User: The target is a CENP-V/GFA domain-containing protein from Gammaproteobacteria.

Target sequence: MYQGSCLCGDVQYKVDENITQIECCHCLTCRKAHASAFAMGVTIAKSSFSLIGGAESLKEFESSPGKFRVFCKNCGSHLYAYRVTEPSLIRLRPACLDTDLSSFAVKHIHCENRIVL

Starting antibody Fv, with heavy (HC) and light (LC) chains each numbered sequentially: VH: DVQLQESGPSLVKPSQTLSLTCSVTGDSISDGKWSWIRKFPGNRLEYMGYVFNIGKTFYNPSLKSRISITRDTSKNQYYLDLNSVTTEDTATYYCANYNLDYWGQGTLVTVSA VL: DIVLTQSPATLSVTPGNSVSLSCRASQSVKRFLHWYQQKSHESPRLLIKYASELMSGIPSRFSGSGSGTDFTLSINSVETEDFGMYFCQQDFGLIYTFGGGTKLEIK

Co-folded model of the target and the binder:
Amino acid sequence: MYQGSCLCGDVQYKVDENITQIECCHCLTCRKAHASAFAMGVTIAKSSFSLIGGAESLKEFESSPGKFRVFCKNCGSHLYAYRVTEPSLIRLRPACLDTDLSSFAVKHIHCENRIVL
Amino acid sequence: DVQLQESGPSLVKPSQTLSLTCSVTGDSISDGKWSWIRKFPGNRLEYMGYVFNIGKTFYNPSLKSRISITRDTSKNQYYLDLNSVTTEDTATYYCANYNLDYWGQGTLVTVSA
Amino acid sequence: DIVLTQSPATLSVTPGNSVSLSCRASQSVKRFLHWYQQKSHESPRLLIKYASELMSGIPSRFSGSGSGTDFTLSINSVETEDFGMYFCQQDFGLIYTFGGGTKLEIK
């Protein structure tokens, strides 16, 4: 069981799925979309995601055909992404969870474009 | 080892504003959500609201015309103001973190003429 | 608002016997249901989070079960320190709500 929110608190959600692994994507699109060394993601069932408040504050950006990155329009926090071809799934951005992330296994992907720090 | 401590008057007259302070040690109130809860005589608990990052607030709609929750991050304190009180506002008031796993010891506030 | 109805209102038990406390939600809260104990002159103490996750330092005689709308707190072999008030609380909705409580008292 998890809950999360954007920085300003307008968007709030609950997750009813057991998360065991998160992915850190180092691709250039993720780096630019998140202004960060990588984007964190975990694929979950859409039915496990409950948007509790702040639907009016969500905005989408189509970063490639059929892929949408969803963020809070008021504070910029990224909440999830989805593909129209996979309507039963979302890619949650776990950095906004209230849960300590140290309990999750971490997998790094698309490291060919990683920033060396 | 987060600790919360309520302070303020124990007696308030009807129509006045009830004002309480929560002092927090062991964590910074700059991050997270910081709550007020009250317990009425007869053991009914009511979640009143919270203050969040950048000073954003959430209030229980039953109270939202009367309630204000504010903070002073330099003092690591947050505050409850409840306007226009009546005897129905007599309760033990608690401060707590958002997950409600750390609570203050509570302060009884009696509203009477 | 999501209403939480606790039953029974009062439960009298002889120490050593086991009890179950009920909490029912007016709509599904999935597993976002928590149990608190409050003894006289104390603050509420979180016992169980997310229906069944026992908090650190809470005796193993306490357990929770349920999901959706029906939840149970069980105390196996009640001890004298267990007497007091028990509340359920949900944080699935924007407005957090508490049940009316169950008083556990010595028979």

All structures and effects on binding here are a model's predictions, not laboratory measurements.

What does HC N53H do?

Expert: The mutant is about as likely to bind as the starting design, by the model. Asparagine and histidine both merely graze target Leu7, and a new salt bridge from HC Lys56 to target Asp10 brings no evident benefit. The start remains the reference, the design that mutants are built on and compared with.

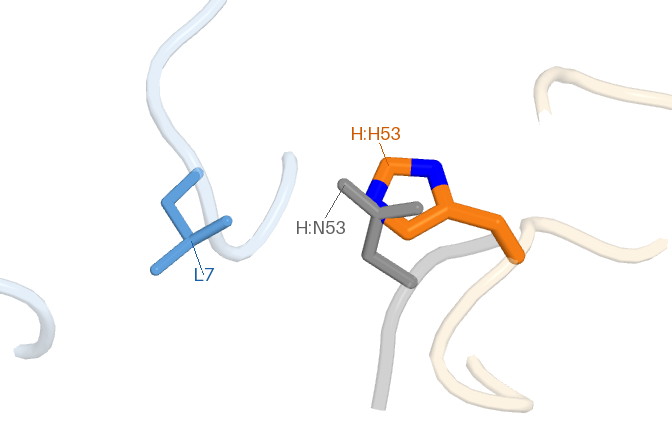
HC N53H beside target Leu7, with the old side chain gray, the new one orange and the target blue. Dashes in these pictures mark polar contacts in a single prediction; the text follows the consensus of the predictions, so the two can differ.

User: What about LC R31L + Y50M + G93L?

Expert: Predicted binding becomes far less likely. In the reference, LC Arg31 and LC Tyr50 rest against target Met1, the arginine also pairs with target Asp16, and LC Gly93 brushes target Ile52. Leucine cannot keep that charge pair, which may matter, but the mutant cannot be placed reliably and no single mutation can be blamed.

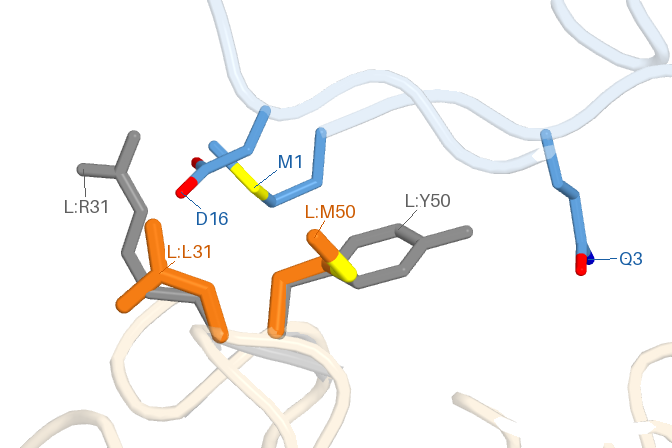
LC R31L + Y50M overlaid on the reference pose, with target Met1, Gln3 and Asp16.

User: And HC F52A + HC Y98D + LC L94S?

Expert: The model finds this mutant less likely to bind. Beforehand, HC Phe52 lies against target Cys8 and Gly9, HC Tyr98 against target Gln3, and LC Leu94 against target Ile52. Shrinking all three plausibly removes packing surface, though the new arrangement is too uncertain to show it.

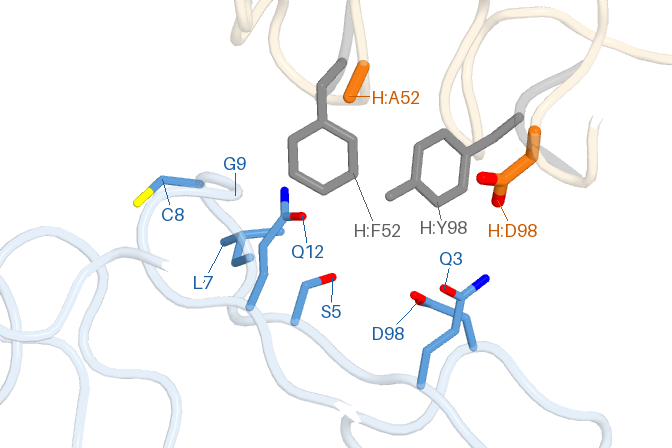
HC F52A + Y98D, with target residues including Gln3, Cys8 and Gly9.

User: How does HC K33R + N99Q fare?

Expert: It is more likely to bind, by the model, and becomes the reference. HC Lys33 hydrogen-bonds to target Gln12, whereas arginine bonds to target Ser5 and forms a salt bridge with target Asp98. HC Gln99 gives up the hydrogen bond that asparagine makes to target Gln3. Arginine's broad, charged tip may explain the gain, but the two mutations are not tested separately.

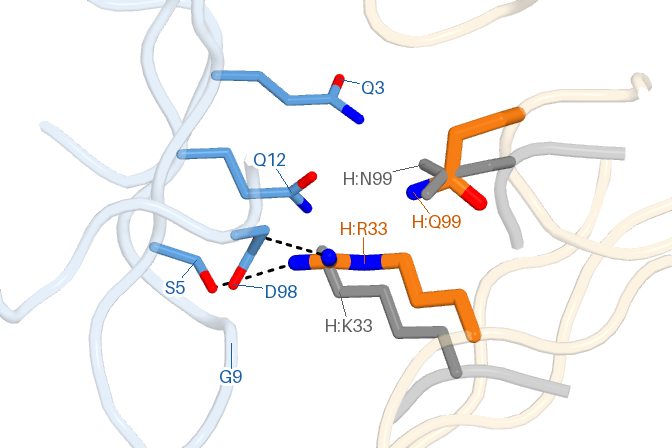
HC K33R + N99Q, with target Gln3, Ser5, Gln12 and Asp98.

User: What happens with HC Y98H?

Expert: The predicted chance of binding hardly moves, so the reference stands. HC Tyr98 leans on target Gln3, while histidine finds no lasting partner, suggesting that this contact contributes little.

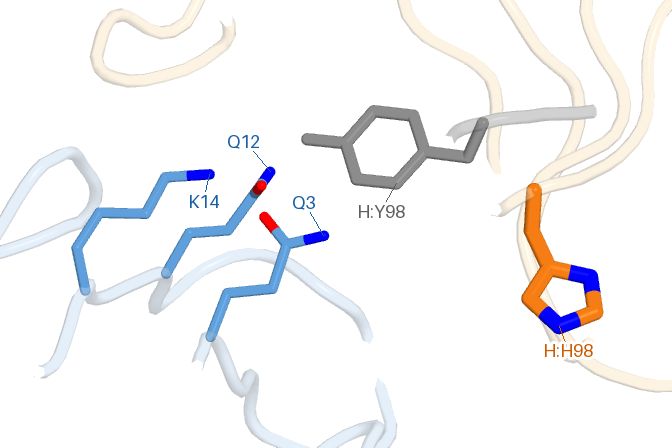
HC Y98H near target Gln3, Gln12 and Lys14.

User: And LC G93S?

Expert: Binding is more likely in the model, and the serine joins the reference. Like glycine, it only skims target Ile52. The new contacts lie elsewhere: LC Asp91 forms a salt bridge with target Lys14, and HC Tyr98 hydrogen-bonds to target Gln12. Serine is less flexible than glycine and may steady the loop carrying LC Asp91.

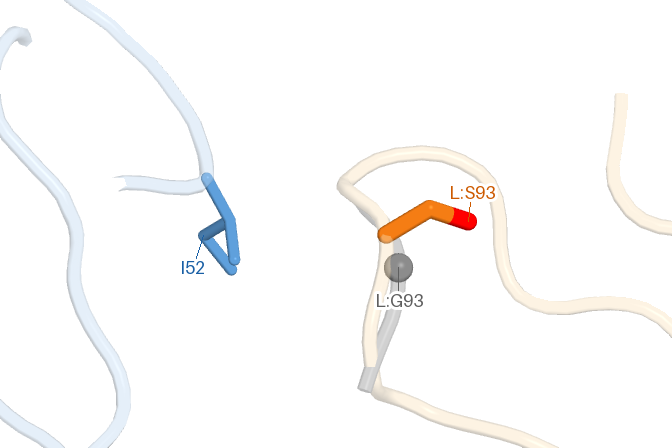
LC G93S beside target Ile52.

User: What comes of HC Y50A + LC D91Q?

Expert: This pair is predicted to be less likely to bind. Alanine loses HC Tyr50's hydrogen bond to target Gln12. LC Gln91 keeps the backbone hydrogen bond to target Lys14 but, being neutral, loses the salt bridge. Either loss could be responsible. Meanwhile, HC Ile54 settles against target Leu7 and Cys8, and HC Phe52 leaves that cysteine.

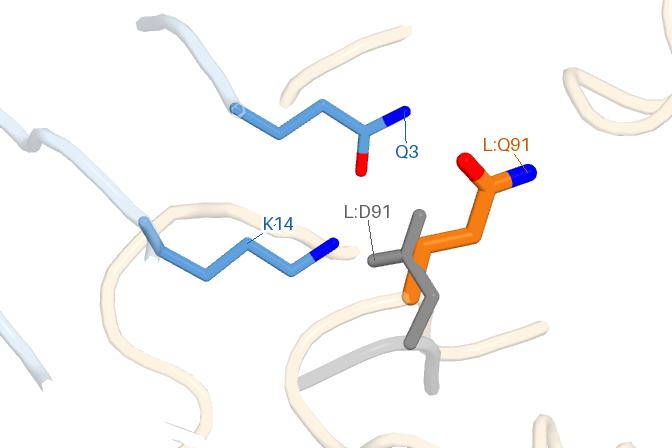
LC D91Q, with target Gln3 and Lys14.

User: How about HC R33K + F58Y?

Expert: By the model, the mutant is less likely to bind. Restoring lysine at HC 33 trades the hydrogen bond to target Ser5 for one to target Gln12. Neither phenylalanine nor tyrosine at HC 58 holds a persistent contact here, so losing arginine is the likelier cause, though it is not isolated.

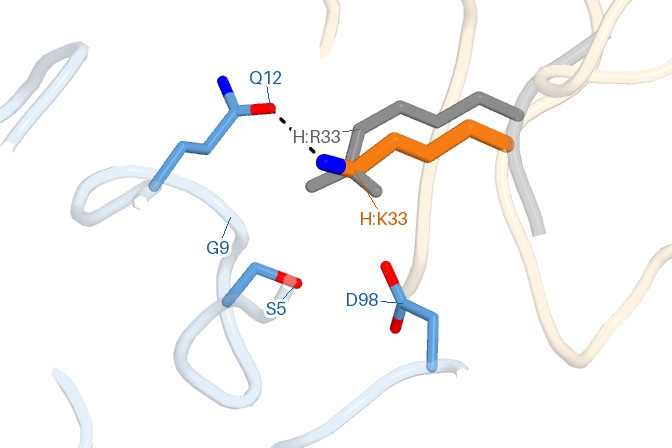
HC R33K, with target Ser5, Gly9, Gln12 and Asp98.

User: What does HC Y98S + LC D91F do?

Expert: It leaves the antibody far less likely to bind, according to the model. HC Ser98 lacks tyrosine's hydrogen bond to target Gln12, and LC Phe91 retains only the backbone bond to target Lys14. HC Arg33 also switches from target Ser5 to Gln12, while HC Ile54 meets target Cys8. Replacing a lysine's acidic partner with a bulky nonpolar ring is probably costly, although the serine may share the blame.

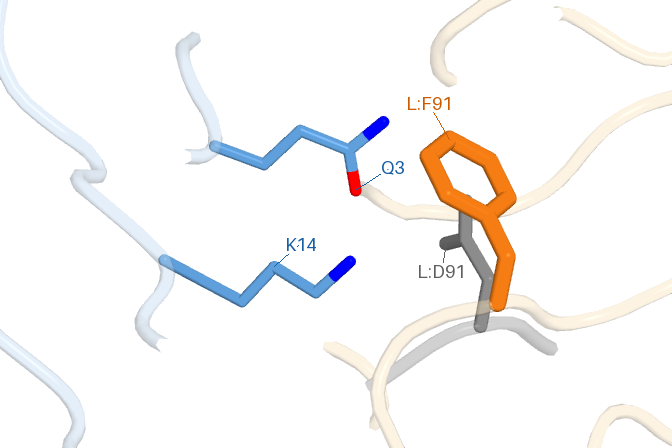
LC D91F, with target Gln3 and Lys14.

User: And LC L94S alone?

Expert: The model rates binding far less likely. LC Leu94 nestles against target Gln12, Ile52 and Gly53, whereas serine scarcely reaches the isoleucine. This patch of target strands appears to need nonpolar bulk that a small polar side chain cannot supply.

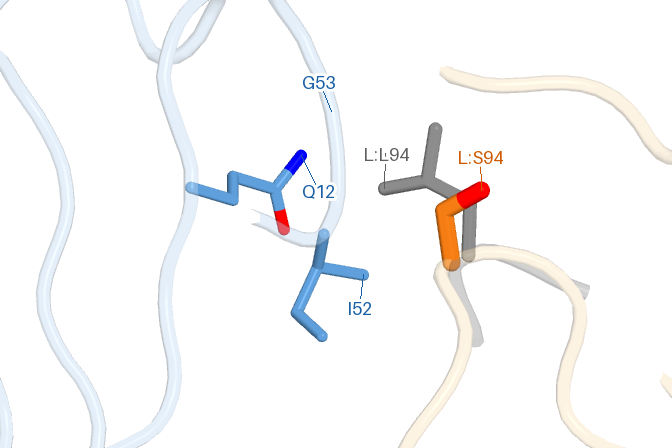
LC L94S, with target Gln12, Ile52 and Gly53.

User: What is the effect of LC F32N?

Expert: This mutant is far less likely to bind, by the model. The LC Phe32 ring spans target Met1, Lys14 and Asp16, while asparagine only brushes the first two. Target Lys14 also loses its backbone hydrogen bond with LC Asp91 and its packing with LC Phe92. The ring therefore seems both to cover the target and to support neighbouring contacts.

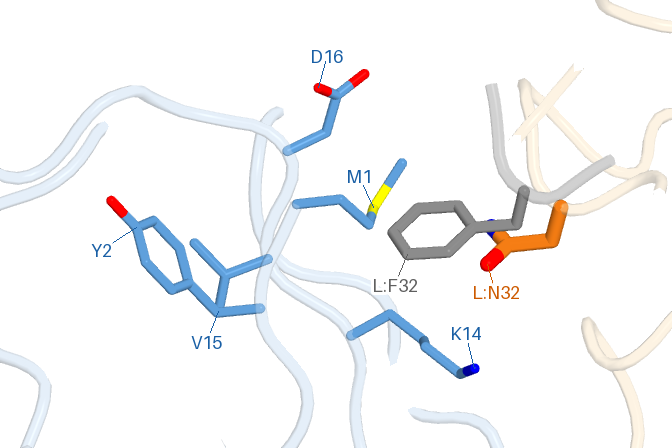
LC F32N, with target residues including Met1, Lys14 and Asp16.

User: What about LC K30S + F32E?

Expert: Binding is predicted to be far less likely. In the reference, LC Lys30 forms a salt bridge with target Asp16 and hydrogen-bonds to target Ser50 and the backbone of target Ser47. Serine is probably too short for that, and glutamate in place of the LC Phe32 ring may repel target Asp16. With no dependable placement of the mutant, both ideas remain inferences.

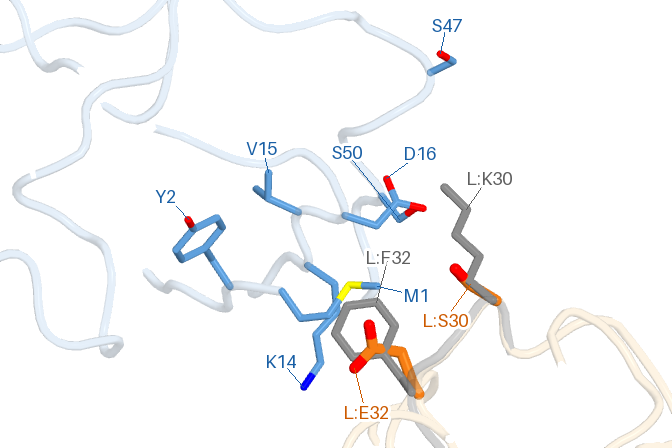
LC K30S + F32E overlaid on the reference pose, with target Met1, Lys14, Asp16, Ser47 and Ser50.

User: And LC K30R + R31Y?

Expert: The model judges it less likely to bind. LC Arg30 preserves the salt bridge to target Asp16 and the bond to the target Ser47 backbone, but loses lysine's packing against that aspartate and its bond to target Ser50. LC Tyr31 covers target Met1, as arginine does, and also meets target Asp16. Positive charge alone may not suffice at LC 30, though the tyrosine could also be the cause.

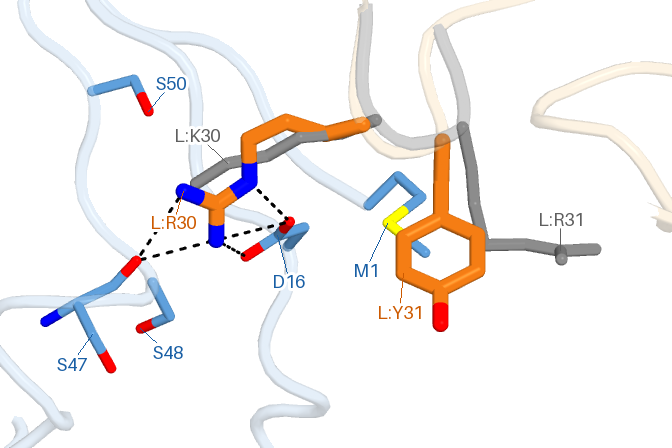
LC K30R + R31Y, with target Met1, Asp16, Ser47 and Ser50.

User: How does HC F52M + N53R + F58Y fare?

Expert: The mutant is more likely to bind, by the model, and all three mutations enter the reference. Where HC Asn53 has no stable contact, arginine hydrogen-bonds to target Ser5 and the backbone of target Cys6 and Leu7, and pairs with target Asp98. HC Tyr58, with its added hydroxyl, now bonds to the target Gly9 backbone. HC Met52 keeps phenylalanine's contact with that glycine, while HC Ile54 takes over target Cys8. HC Tyr98 shifts from target Gln12 to Gln3. The new polar network plausibly drives the gain, but the credit belongs to the trio.

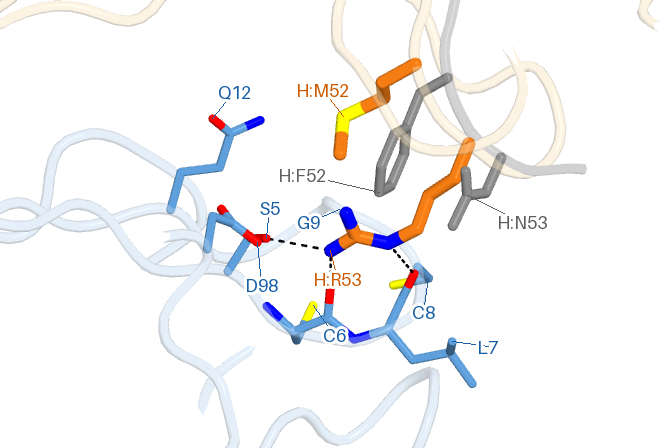
HC F52M + N53R, with target Ser5 through Gly9, Gln12 and Asp98.

User: What happens with HC R53Y?

Expert: Binding becomes less likely in the model. Tyrosine still bonds to the backbone of target Cys6 and Leu7 and rests on that leucine, but loses the links to target Ser5 and Asp98. Among other shifts, LC Phe32 parts from target Asp16. Arginine's charge and multiple hydrogen-bond donors appear to offer more than backbone bonds alone.

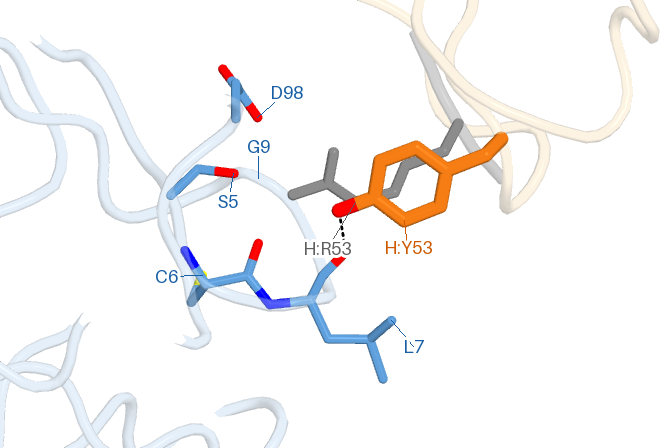
HC R53Y, with target Ser5, Cys6, Leu7 and Asp98.

User: And HC Y98H on this reference?

Expert: The predicted likelihood of binding is essentially unchanged, and tyrosine stays. Its packing against target Gln3 dwindles to a glancing touch with histidine, again suggesting a minor contact.

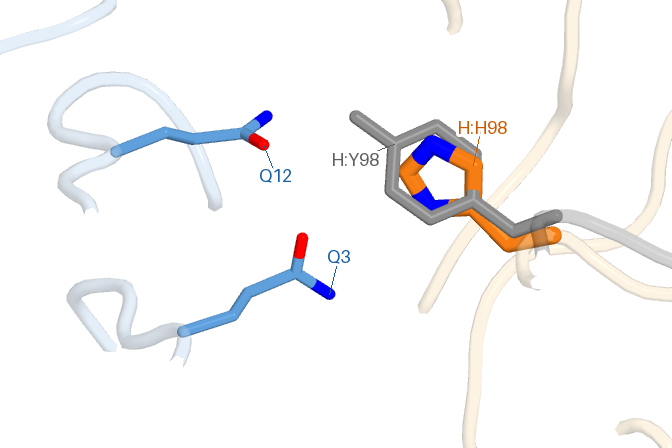
HC Y98H near target Gln3 and Gln12.

User: Which design is best overall, and what does this target want from a binder?

Expert: The best carries HC K33R + F52M + N53R + F58Y + N99Q and LC G93S. By the model, it is far more likely to bind than the start, and its interface is predicted with confidence.

Final sequences: VH: DVQLQESGPSLVKPSQTLSLTCSVTGDSISDGRWSWIRKFPGNRLEYMGYVMRIGKTYYNPSLKSRISITRDTSKNQYYLDLNSVTTEDTATYYCANYQLDYWGQGTLVTVSA VL: DIVLTQSPATLSVTPGNSVSLSCRASQSVKRFLHWYQQKSHESPRLLIKYASELMSGIPSRFSGSGSGTDFTLSINSVETEDFGMYFCQQDFSLIYTFGGGTKLEIK

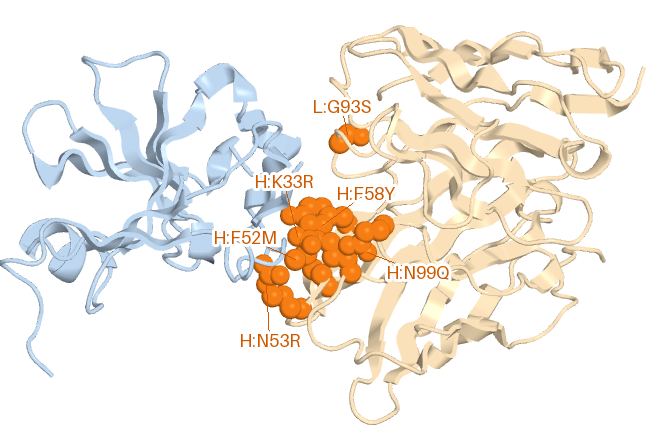
The whole final complex, with the target pale blue, the binder pale orange and side chains that differ from the start as orange spheres.

On the light chain, the predictions favor an aromatic ring at LC 32 over target Met1, Lys14 and Asp16, nonpolar bulk at LC 94 against target Ile52, and serine over glycine at LC 93. Single mutations support each. Combined mutations suggest keeping LC Asp91 opposite target Lys14, and LC Lys30 opposite target Asp16 and Ser50.

On the heavy chain, they favor arginine at HC 53 and, less certainly, HC 33, both engaging target Ser5 and Asp98. Tyrosines at HC 50 and HC 58 supply hydrogen bonds to target Gln12 and Gly9, though their separate worth is unknown. HC 98 tolerates histidine.

The predictions argue against small polar replacements for LC Phe32 or LC Leu94, and against removing the charged partners of target Lys14, Asp16 and Asp98.